# Side-chain changes in an antibody Fv modelled against RegX3

The starting design was an antibody Fv placed against the sensory transduction protein RegX3 from Bacillota. All binding verdicts were computed from predicted structures, and nothing was measured.

Target: MKLNEEEKKIFEDFLSFLQLHPELKKWELSSEPVLSLPDLEIDPSQRLVRCNQKEVGLTAKEYSLLCLLTVNNGRVLTYSQIYEKVWGEALTINERGTIGYHVRNLRKKLYSADPHHPFIIESVREVGYRFQTTS

Starting design: VH: QVQLVQSGAEVKKPGASVKVSCKASGYTFTDYPIHWVRQAPGQGLEWVGWIRPDRGYTFYAQKFRGRVTMTRDTSISTAYMELSRLRSDDTAVYYCARDERPETPSLLAYWGRGTLVTVSS VL: QAVLTQPPSVSGAPGQRVTISCTGSSSFIDDDPGFHWYQQLPGTAPKLLIYGNDKRPSGVPDRFSGSKSGTSASLAITGLQAEDEADYYCQSRDLSHNSEVFGGGTQLTVL

A model of the two together, with the target as the first chain:
């Protein structure tokens, strides 16, 4: 599967983030980097996501959203930041609602893969979203 | 048959810590998450968090983050919950319960008898 | 954080039917994992009564039944008996907070 232009941008930001965070385990510089968090693996070269070793079939938007949130682990992203990065457009009237539907579906797919995943995609009321690990 | 045997009652002063144990038997300890649920006197059930004994991953309710630590010792099939900086409103019975994942996630089918923790000055 | 609301108490005479409601926010609209119900007799640990909205574990009488409609769940007890006097809790998962949530509990009195 080839990355589109939006996924390629997020992939490049993801690679940059990983180089700045050597504390992330399982990183190797010999090939394509893989983000490995507790119970979550993202392989951007294959556009693959595994939760508890199980592949999670994400749509293009869900995948981009997950990548964006995980590279910003612990930081709140605003609705406008998320919308511009994932949809590549200026703000619309309903970006919050659009993001919310994709976040809901992403949460459901992660839950189905592992009901006891040690991370959360958290709503920050009136601001946006944050990815966090809690272990 | 599945059993969860909890440690005995504890009396603590405000500011102290308490560590409650839950020894599992009758099944493969590492296959199932263990939840901790508390109940203050005359009150309802309140979820504290879970631990996966296989790799030790945890997830805590937001109210308890920063004060609770869940651990386990797989060699003796025992889960632990430690709560620090105790306050009088932490007085409760603390239950451990087994999650029925993967068959029925979030289902707490087997419960310990509870451990009373009393926090008084 | 999401909340499950139950009436604080219900009552019924022996042989009658009672229902206990459990009303949740929109975070509980999905059927997975659904709603679970627990019975807690005085001085004892909770006991599983109904799981997955409407399923009974082995050993639970068929006069106990559950249902779900949207974000609300209901426990029904028919042929009410004196030993049914207990506290009843609903429970489900809040996916937005990756958390288990219990209702506040309902005290059933058999008149």
């Amino acid at each position: 599967m080839k990355l589109n232009e939006e996924e390629k941008k997020i992939f490049e930001d993801f690679l940059s983030f990983l180089q700045l965070h050597p504390e992330l385990k399982k990183w190797e510089l010999s090939s394509e980097p893989v983000l490995s968090l507790p119970d979550l693996e993202i392989d951007p070269s294959q556009r693959l996501v595994r939760c508890n070793q199980k592949e999670v079939g994400l749509t293009a938007k869900e995948y981009s959203l997950l990548c964006l949130l995980t590279v910003n682990n612990g930081r709140v992203l605003t609705y406008s930041q998320i919308y511009e990065k994932v949809w590549g457009e200026a703000l619309t009237i309903n970006e919050r609602g659009t993001i919310g539907y994709h976040v809901r579906n992403l949460r459901k797919k992660l839950y189905s893969a592992d009901p006891h995943h040690p991370f959360i995609i958290e709503s920050v009321r009136e601001v946006g979203y944050r990815f966090q690990t809690t272990s | 048959q599945v059993q969860l045997v909890q440690s005995g009652a504890e009396v603590k002063k405000p500011g102290a810590s308490v560590k409650v144990s839950c020894k599992a038997s009758g099944y493969t300890f590492t296959d199932y998450p263990i939840h901790w649920v508390r109940q203050a006197p005359g009150q309802g059930l309140e979820w504290v968090g879970w631990i996966r004994p296989d790799r030790g991953y945890t997830f805590y309710a937001q109210k308890f983050r920063g004060r609770v630590t869940m651990t386990r010792d797989t060699s003796i099939s025992t889960a632990y919950m430690e709560l620090s900086r105790l306050r009088s409103d932490d007085t409760a019975v603390y239950y451990c319960a087994r999650d029925e994942r993967p068959e029925t996630p979030s289902l707490l089918a087997y419960w310990g008898r509870g451990t009373l923790v009393t926090v008084s000055s | 954080q999401a909340v499950l609301t139950q009436p604080p108490s219900v009552s019924g005479a022996p042989g009658q039917r009672v229902t206990i409601s459990c009303t949740g926010s929109s975070s509980f609209i999905d059927d997975d994992p659904g709603f679970h119900w627990y019975q807690q007799l005085p001085g004892t640990a909770p006991k599983l009564l109904i799981y997955g909205n409407d399923k009974r574990p082995s050993g639970v009488p068929d006069r106990f039944s559950g249902s779900k409609s949207g974000t609300s769940a209901s426990l029904a007890i028919t042929g009410l008996q004196a030993e049914d006097e207990a506290d009843y809790y609903c429970q489900s998962r809040d996916l937005s907070h990756n958390s288990e949530v219990f209702g506040g509990g309902t005290q059933l009195t058999v008149l």

Numbering runs sequentially along each chain, not by an antibody scheme. Binder residues are marked VH or VL, and unmarked residues belong to the target.

VH gathered around the target loop from Asp114 to Pro118. VH Pro33, VH Trp50 and VH Asp99 lay against His116, while VH Arg52 formed salt bridges with Asp39 and Asp114. VL covered the helix bearing Arg104, Lys108 and Tyr111 and reached the strand at Phe119 and Ile120. Each round was compared with the best design so far, called the reference.

## Round 1: VL L95Y

With VL L95Y, the Fv was predicted to bind far less strongly. VL Leu95, in CDR-L3, had rested against Lys108 and Tyr111, and the variant could not be placed reliably on the target. The larger ring may not have fitted against the helix. The starting design remained the reference.

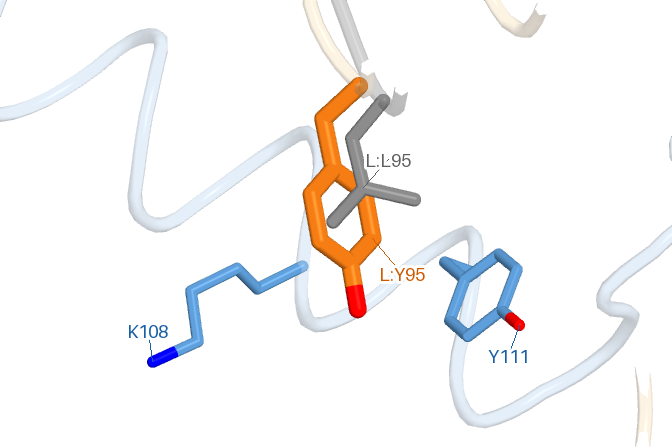
VL L95Y is shown with the old side chain gray, the new one orange, and target Lys108 and Tyr111 blue. Each close-up shows one of several predicted models, with close polar atoms joined by dashes; the text counts only contacts that most of the models share.

## Round 2: VL G34P

Taken alone, VL G34P was expected to bind more tightly than the reference. Neither residue at this CDR-L1 position kept contact with the target. Nearby, VL Ile29 came to rest on Arg104, and VL Asp30 lost its salt bridge to that residue. Proline restricts the backbone, so it may have acted through loop shape. The change was carried forward.

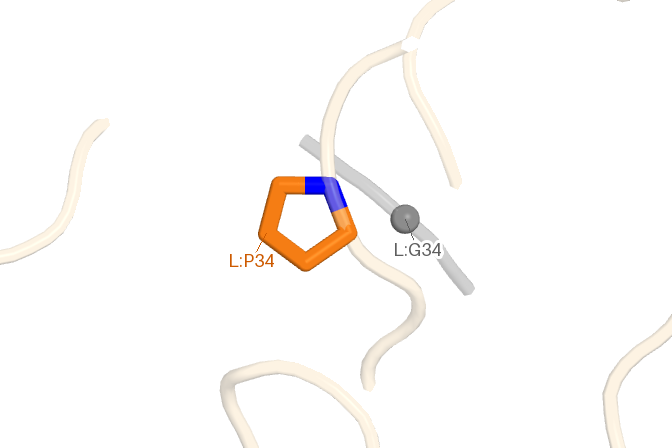
VL G34P is shown, with no target residue near enough to draw.

## Round 3: VL D31S/S96F/H97Y

The computed verdict on VL D31S/S96F/H97Y was detrimental. VL Ser31 lost the aspartate's faint contact with Lys108. In CDR-L3, VL Phe96 lay against Arg107 and Ser123, where serine had only grazed the surface, and VL Tyr97 brushed Ile120 as histidine had. The contacts did not explain the decline, and the set was dropped.

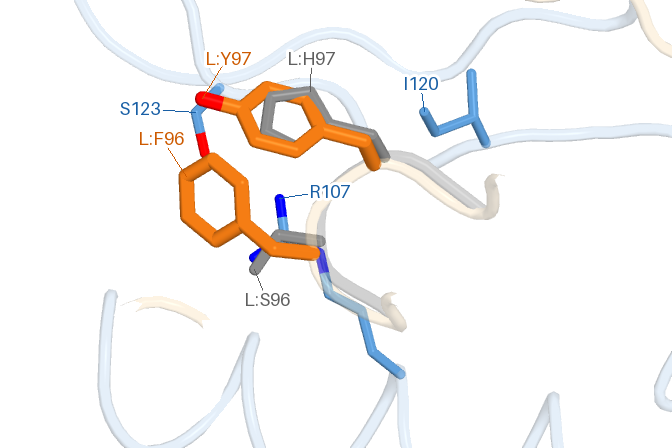
VL S96F/H97Y is shown with target Arg107, Ile120 and Ser123.

## Round 4: VH R101L and VL P33L/R93N

Combining VH R101L with VL P33L/R93N weakened predicted binding. In CDR-H3, VH Leu101 met Pro115 but gave up the arginine's salt bridge to Asp114. VL Leu33 and VL Asn93 both lay against Tyr111, but the hydrogen bond from VL Arg93 to the Pro115 backbone was gone. Lost polar contacts and thinner packing around His116 may have outweighed new salt bridges to Arg104. The reference stood.

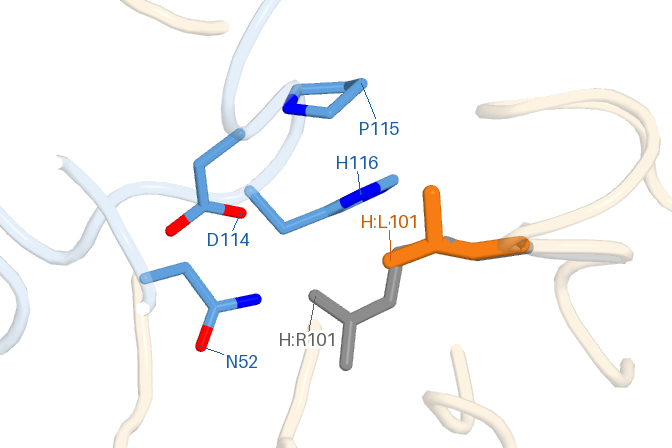
VH R101L is shown with target Asn52, Asp114, Pro115 and His116.

## Round 5: VH R52L/D99K and VL R93Y

The variant carrying VH R52L/D99K and VL R93Y was expected to bind far less tightly, and was discarded. No dependable binding arrangement emerged. The replaced residues had supplied salt bridges to Asp39 and Asp114 and hydrogen bonds to Asn52, Pro115 and His116. Disrupting this network was a plausible cause, though no single change could be blamed.

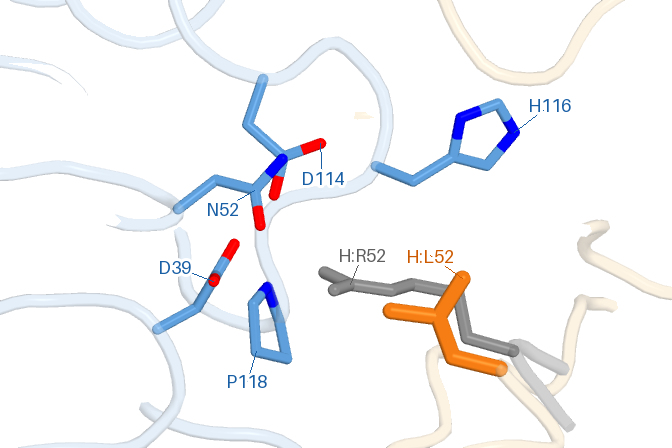
VH R52L is shown with target Asp39, Asn52, Asp114 and His116.

## Round 6: VH Y57F

VH Y57F was computed to be detrimental. Both rings at this CDR-H2 position lay against Pro38, Asp39 and Pro118, while the distant CDR-L1 contacts with Arg104 rearranged. The hydroxyl may suit the polar surroundings, but the contacts offered no clear explanation. Tyrosine was retained.

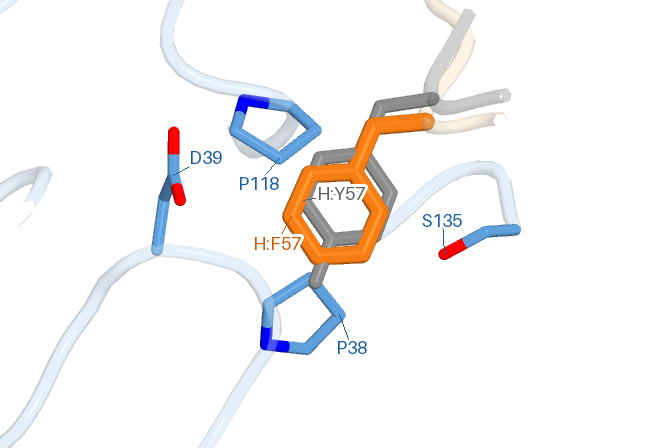
VH Y57F is shown with target Pro38, Asp39, Pro118 and Ser135.

## Round 7: VH S106P

With VH S106P, the Fv was predicted to bind less strongly. This CDR-H3 serine had skimmed Tyr111 and His116. Proline sat more fully against His116, and VH Pro102 gained a backbone hydrogen bond to it. However, VH Arg52 and VH Arg101 lost their packing against His116, and VH Pro105 left Pro115, suggesting that proline unsettled its neighbours in this setting. The reference was unchanged.

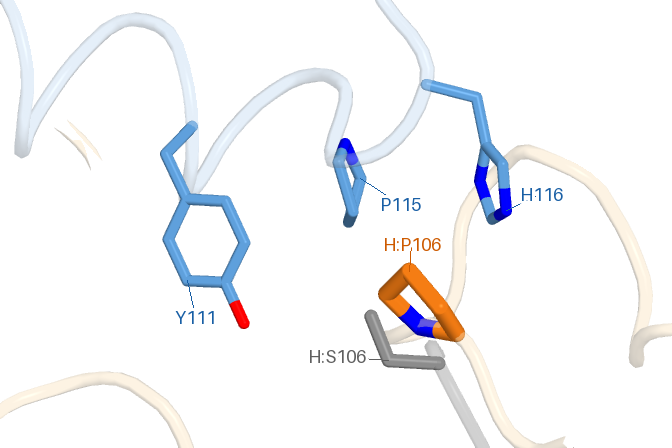
VH S106P is shown with target Tyr111, Pro115 and His116.

## Round 8: VH R52K/E103D and VL R93H

Together, VH R52K/E103D and VL R93H were expected to tighten binding. VH Lys52 kept both salt bridges but lost the hydrogen bond to Asn52. VL His93 stayed against Tyr111 without bonding to Pro115, and VH position 103 had no lasting contact before or after. VH His35 and VH Ser106 gained hydrogen bonds to His116, which may have more than offset the losses. All three changes entered the reference, their separate effects unknown.

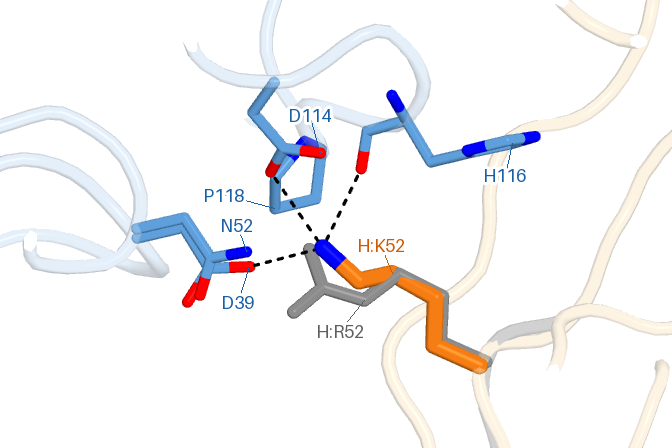
VH R52K is shown with target Asp39, Asn52, Asp114 and His116.

## Round 9: VH W50Q/D99A and VL L95E

The computed verdict on VH W50Q/D99A with VL L95E was strongly detrimental. The complex could not be modelled with confidence. VH Trp50 had spanned His116, His117 and Pro118, VH Asp99 had bonded to His116, and VL Leu95 had covered the helix. Making two hydrophobic contact residues polar probably removed important packing. None of the changes was kept.

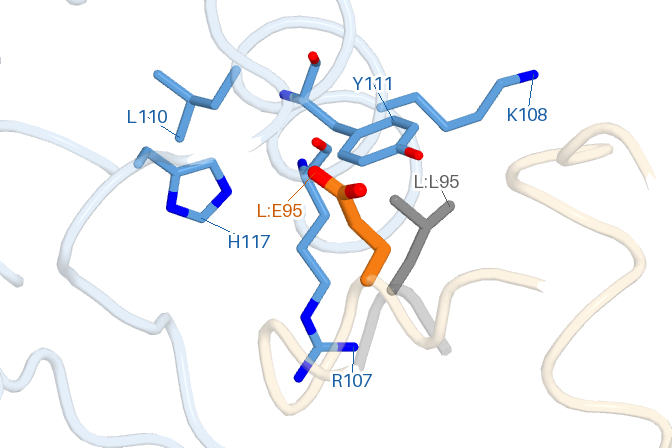
VL L95E is overlaid on the earlier design's pose, near target Arg107, Lys108 and Tyr111.

## Round 10: VL N98G

Introducing VL N98G weakened predicted binding. This CDR-L3 asparagine had hydrogen-bonded to the backbone of His117 and Phe119 and lain against His117 and Ile120. Glycine, with no side-chain amide, merely grazed Ile120. New salt bridges from VH Arg65 to Glu122 and VL Asp31 to Arg104 apparently did not compensate, and asparagine stayed.

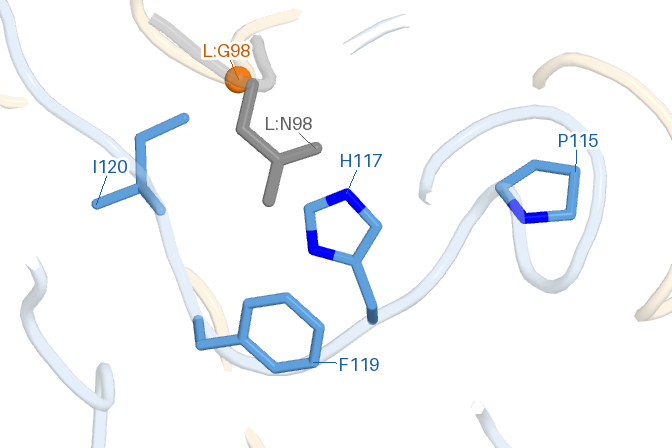
VL N98G is shown with target Pro115, His117, Phe119 and Ile120.

## Round 11: VH P33H/P102W and VL N98G

The variant with VH P33H/P102W and VL N98G was expected to bind far less tightly. In CDR-H1, VH His33 added a hydrogen bond to His116, whereas VH Trp102 lost the proline's light touch on Pro115. VL Gly98 again lacked the bonds to the target backbone. The drop exceeded that for VL N98G alone, suggesting a further cost from one or both VH changes. The reference stood.

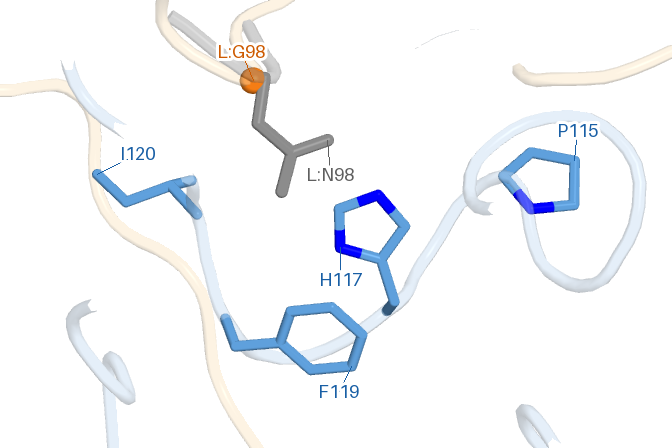
VL N98G is shown beside target His117, Phe119 and Ile120.

## Round 12: VH S106Y

VH S106Y was computed to be strongly detrimental. Tyrosine spread across Tyr111, Pro115 and His116 and bonded to the Pro115 backbone. However, His116 lost its hydrogen bonds from both VH Ser106 and VH His35. The bulky ring may have disturbed the fit around that histidine, despite touching more of the target. It was not kept.

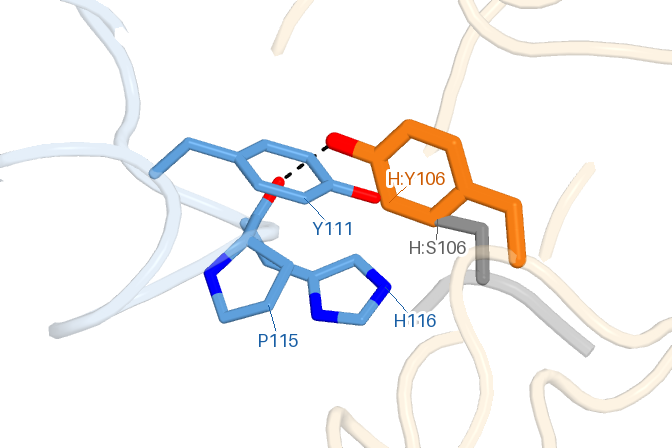
VH S106Y is shown with target Tyr111, Pro115 and His116.

## Round 13: VH D99G/T104I and VL H93R

With VH D99G/T104I and VL H93R, the Fv was predicted to bind less strongly. VL Arg93 recovered its bond to the Pro115 backbone, but neither VH Gly99 nor VH Ile104 held onto the target. Glycine may have left a gap beside His116 or loosened CDR-H3. The set was dropped.

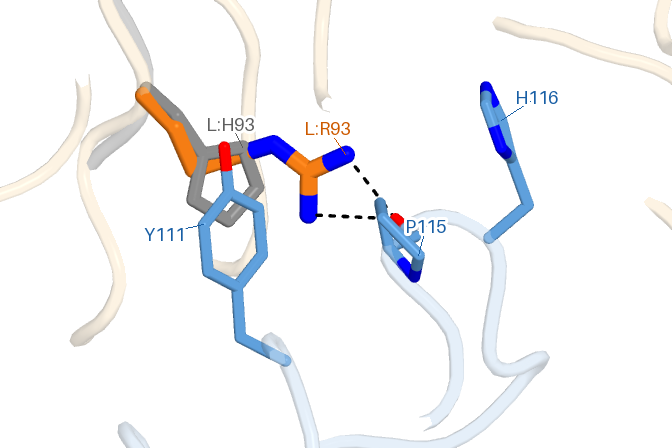
VL H93R is shown with target Tyr111, Pro115 and His116.

## Round 14: VH D54N/D99V/S106P

The VH D54N/D99V/S106P variant was expected to bind more tightly, and became the reference. VH Val99 only brushed His116 and VH Pro106 lay against it, each giving up a hydrogen bond. VH position 54 still made no stable contact, while VL Asp30 gained contacts with Arg104 and Lys108. Compact nonpolar residues may have suited His116 once VH His35 supplied a hydrogen bond. Because VH S106P alone had lost in round 7, its effect may have depended on context, or its partners may have outweighed it.

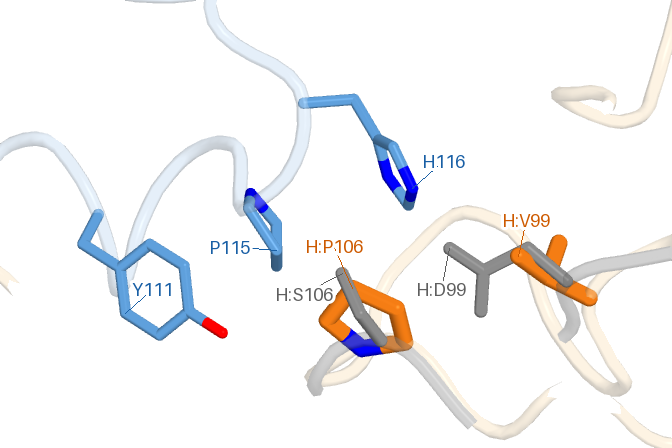
VH D99V/S106P is shown with target Tyr111, Pro115 and His116.

## Round 15: VH K52L/D103M and VL N98G

The computed verdict on VH K52L/D103M with VL N98G was detrimental. VH Leu52 still met His116 but could not pair with Asp39 or Asp114, and VL Gly98 lost the bonds to the target backbone. New packing of VH Met103 against Asn52 and Asp114 seemingly fell short of replacing them. The reference was unchanged.

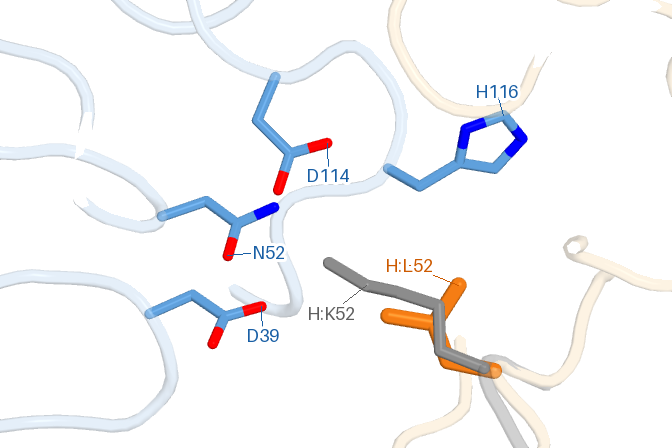
VH K52L is shown with target Asp39, Asn52, Asp114 and His116.

## Final design

The best design came from round 14 and carried VH R52K/D54N/D99V/E103D/S106P and VL G34P/R93H. It was predicted to bind far more strongly than the start, with a confidently modelled interface.

Final sequence: VH: QVQLVQSGAEVKKPGASVKVSCKASGYTFTDYPIHWVRQAPGQGLEWVGWIKPNRGYTFYAQKFRGRVTMTRDTSISTAYMELSRLRSDDTAVYYCARVERPDTPPLLAYWGRGTLVTVSS VL: QAVLTQPPSVSGAPGQRVTISCTGSSSFIDDDPPFHWYQQLPGTAPKLLIYGNDKRPSGVPDRFSGSKSGTSASLAITGLQAEDEADYYCQSHDLSHNSEVFGGGTQLTVL

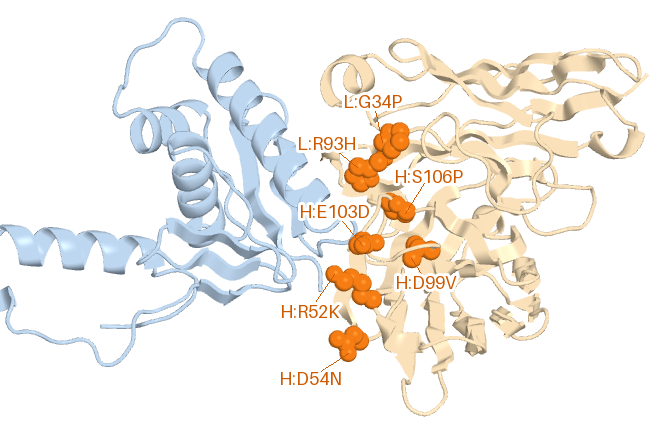
The final complex is shown with the target pale blue, the binder pale orange, and side chains that differ from the start as orange spheres.

## What the predictions favored

The predictions favored a close enclosure of His116, with VH Pro33 and VH Trp50 for packing, VH His35 for a hydrogen bond, and compact residues at VH positions 99 and 106, best seen as valine and proline together. A positive side chain at VH position 52 matched Asp39 and Asp114, and tyrosine was preferred to phenylalanine at VH position 57. On the helix, VL Leu95 and VL His93 covered Tyr111, while VL Asn98 supplied an amide for the backbone of His117 and Phe119. VL Pro34 helped without steady contact of its own.

The predictions disfavored tyrosine at VL position 95 or VH position 106, and glycine at VL position 98. Sets that removed the charge at VH position 52 or 101, or the ring at VH position 50, also lost, although those effects were not isolated. Added bulk repeatedly failed to improve predicted binding, even where it made new contacts.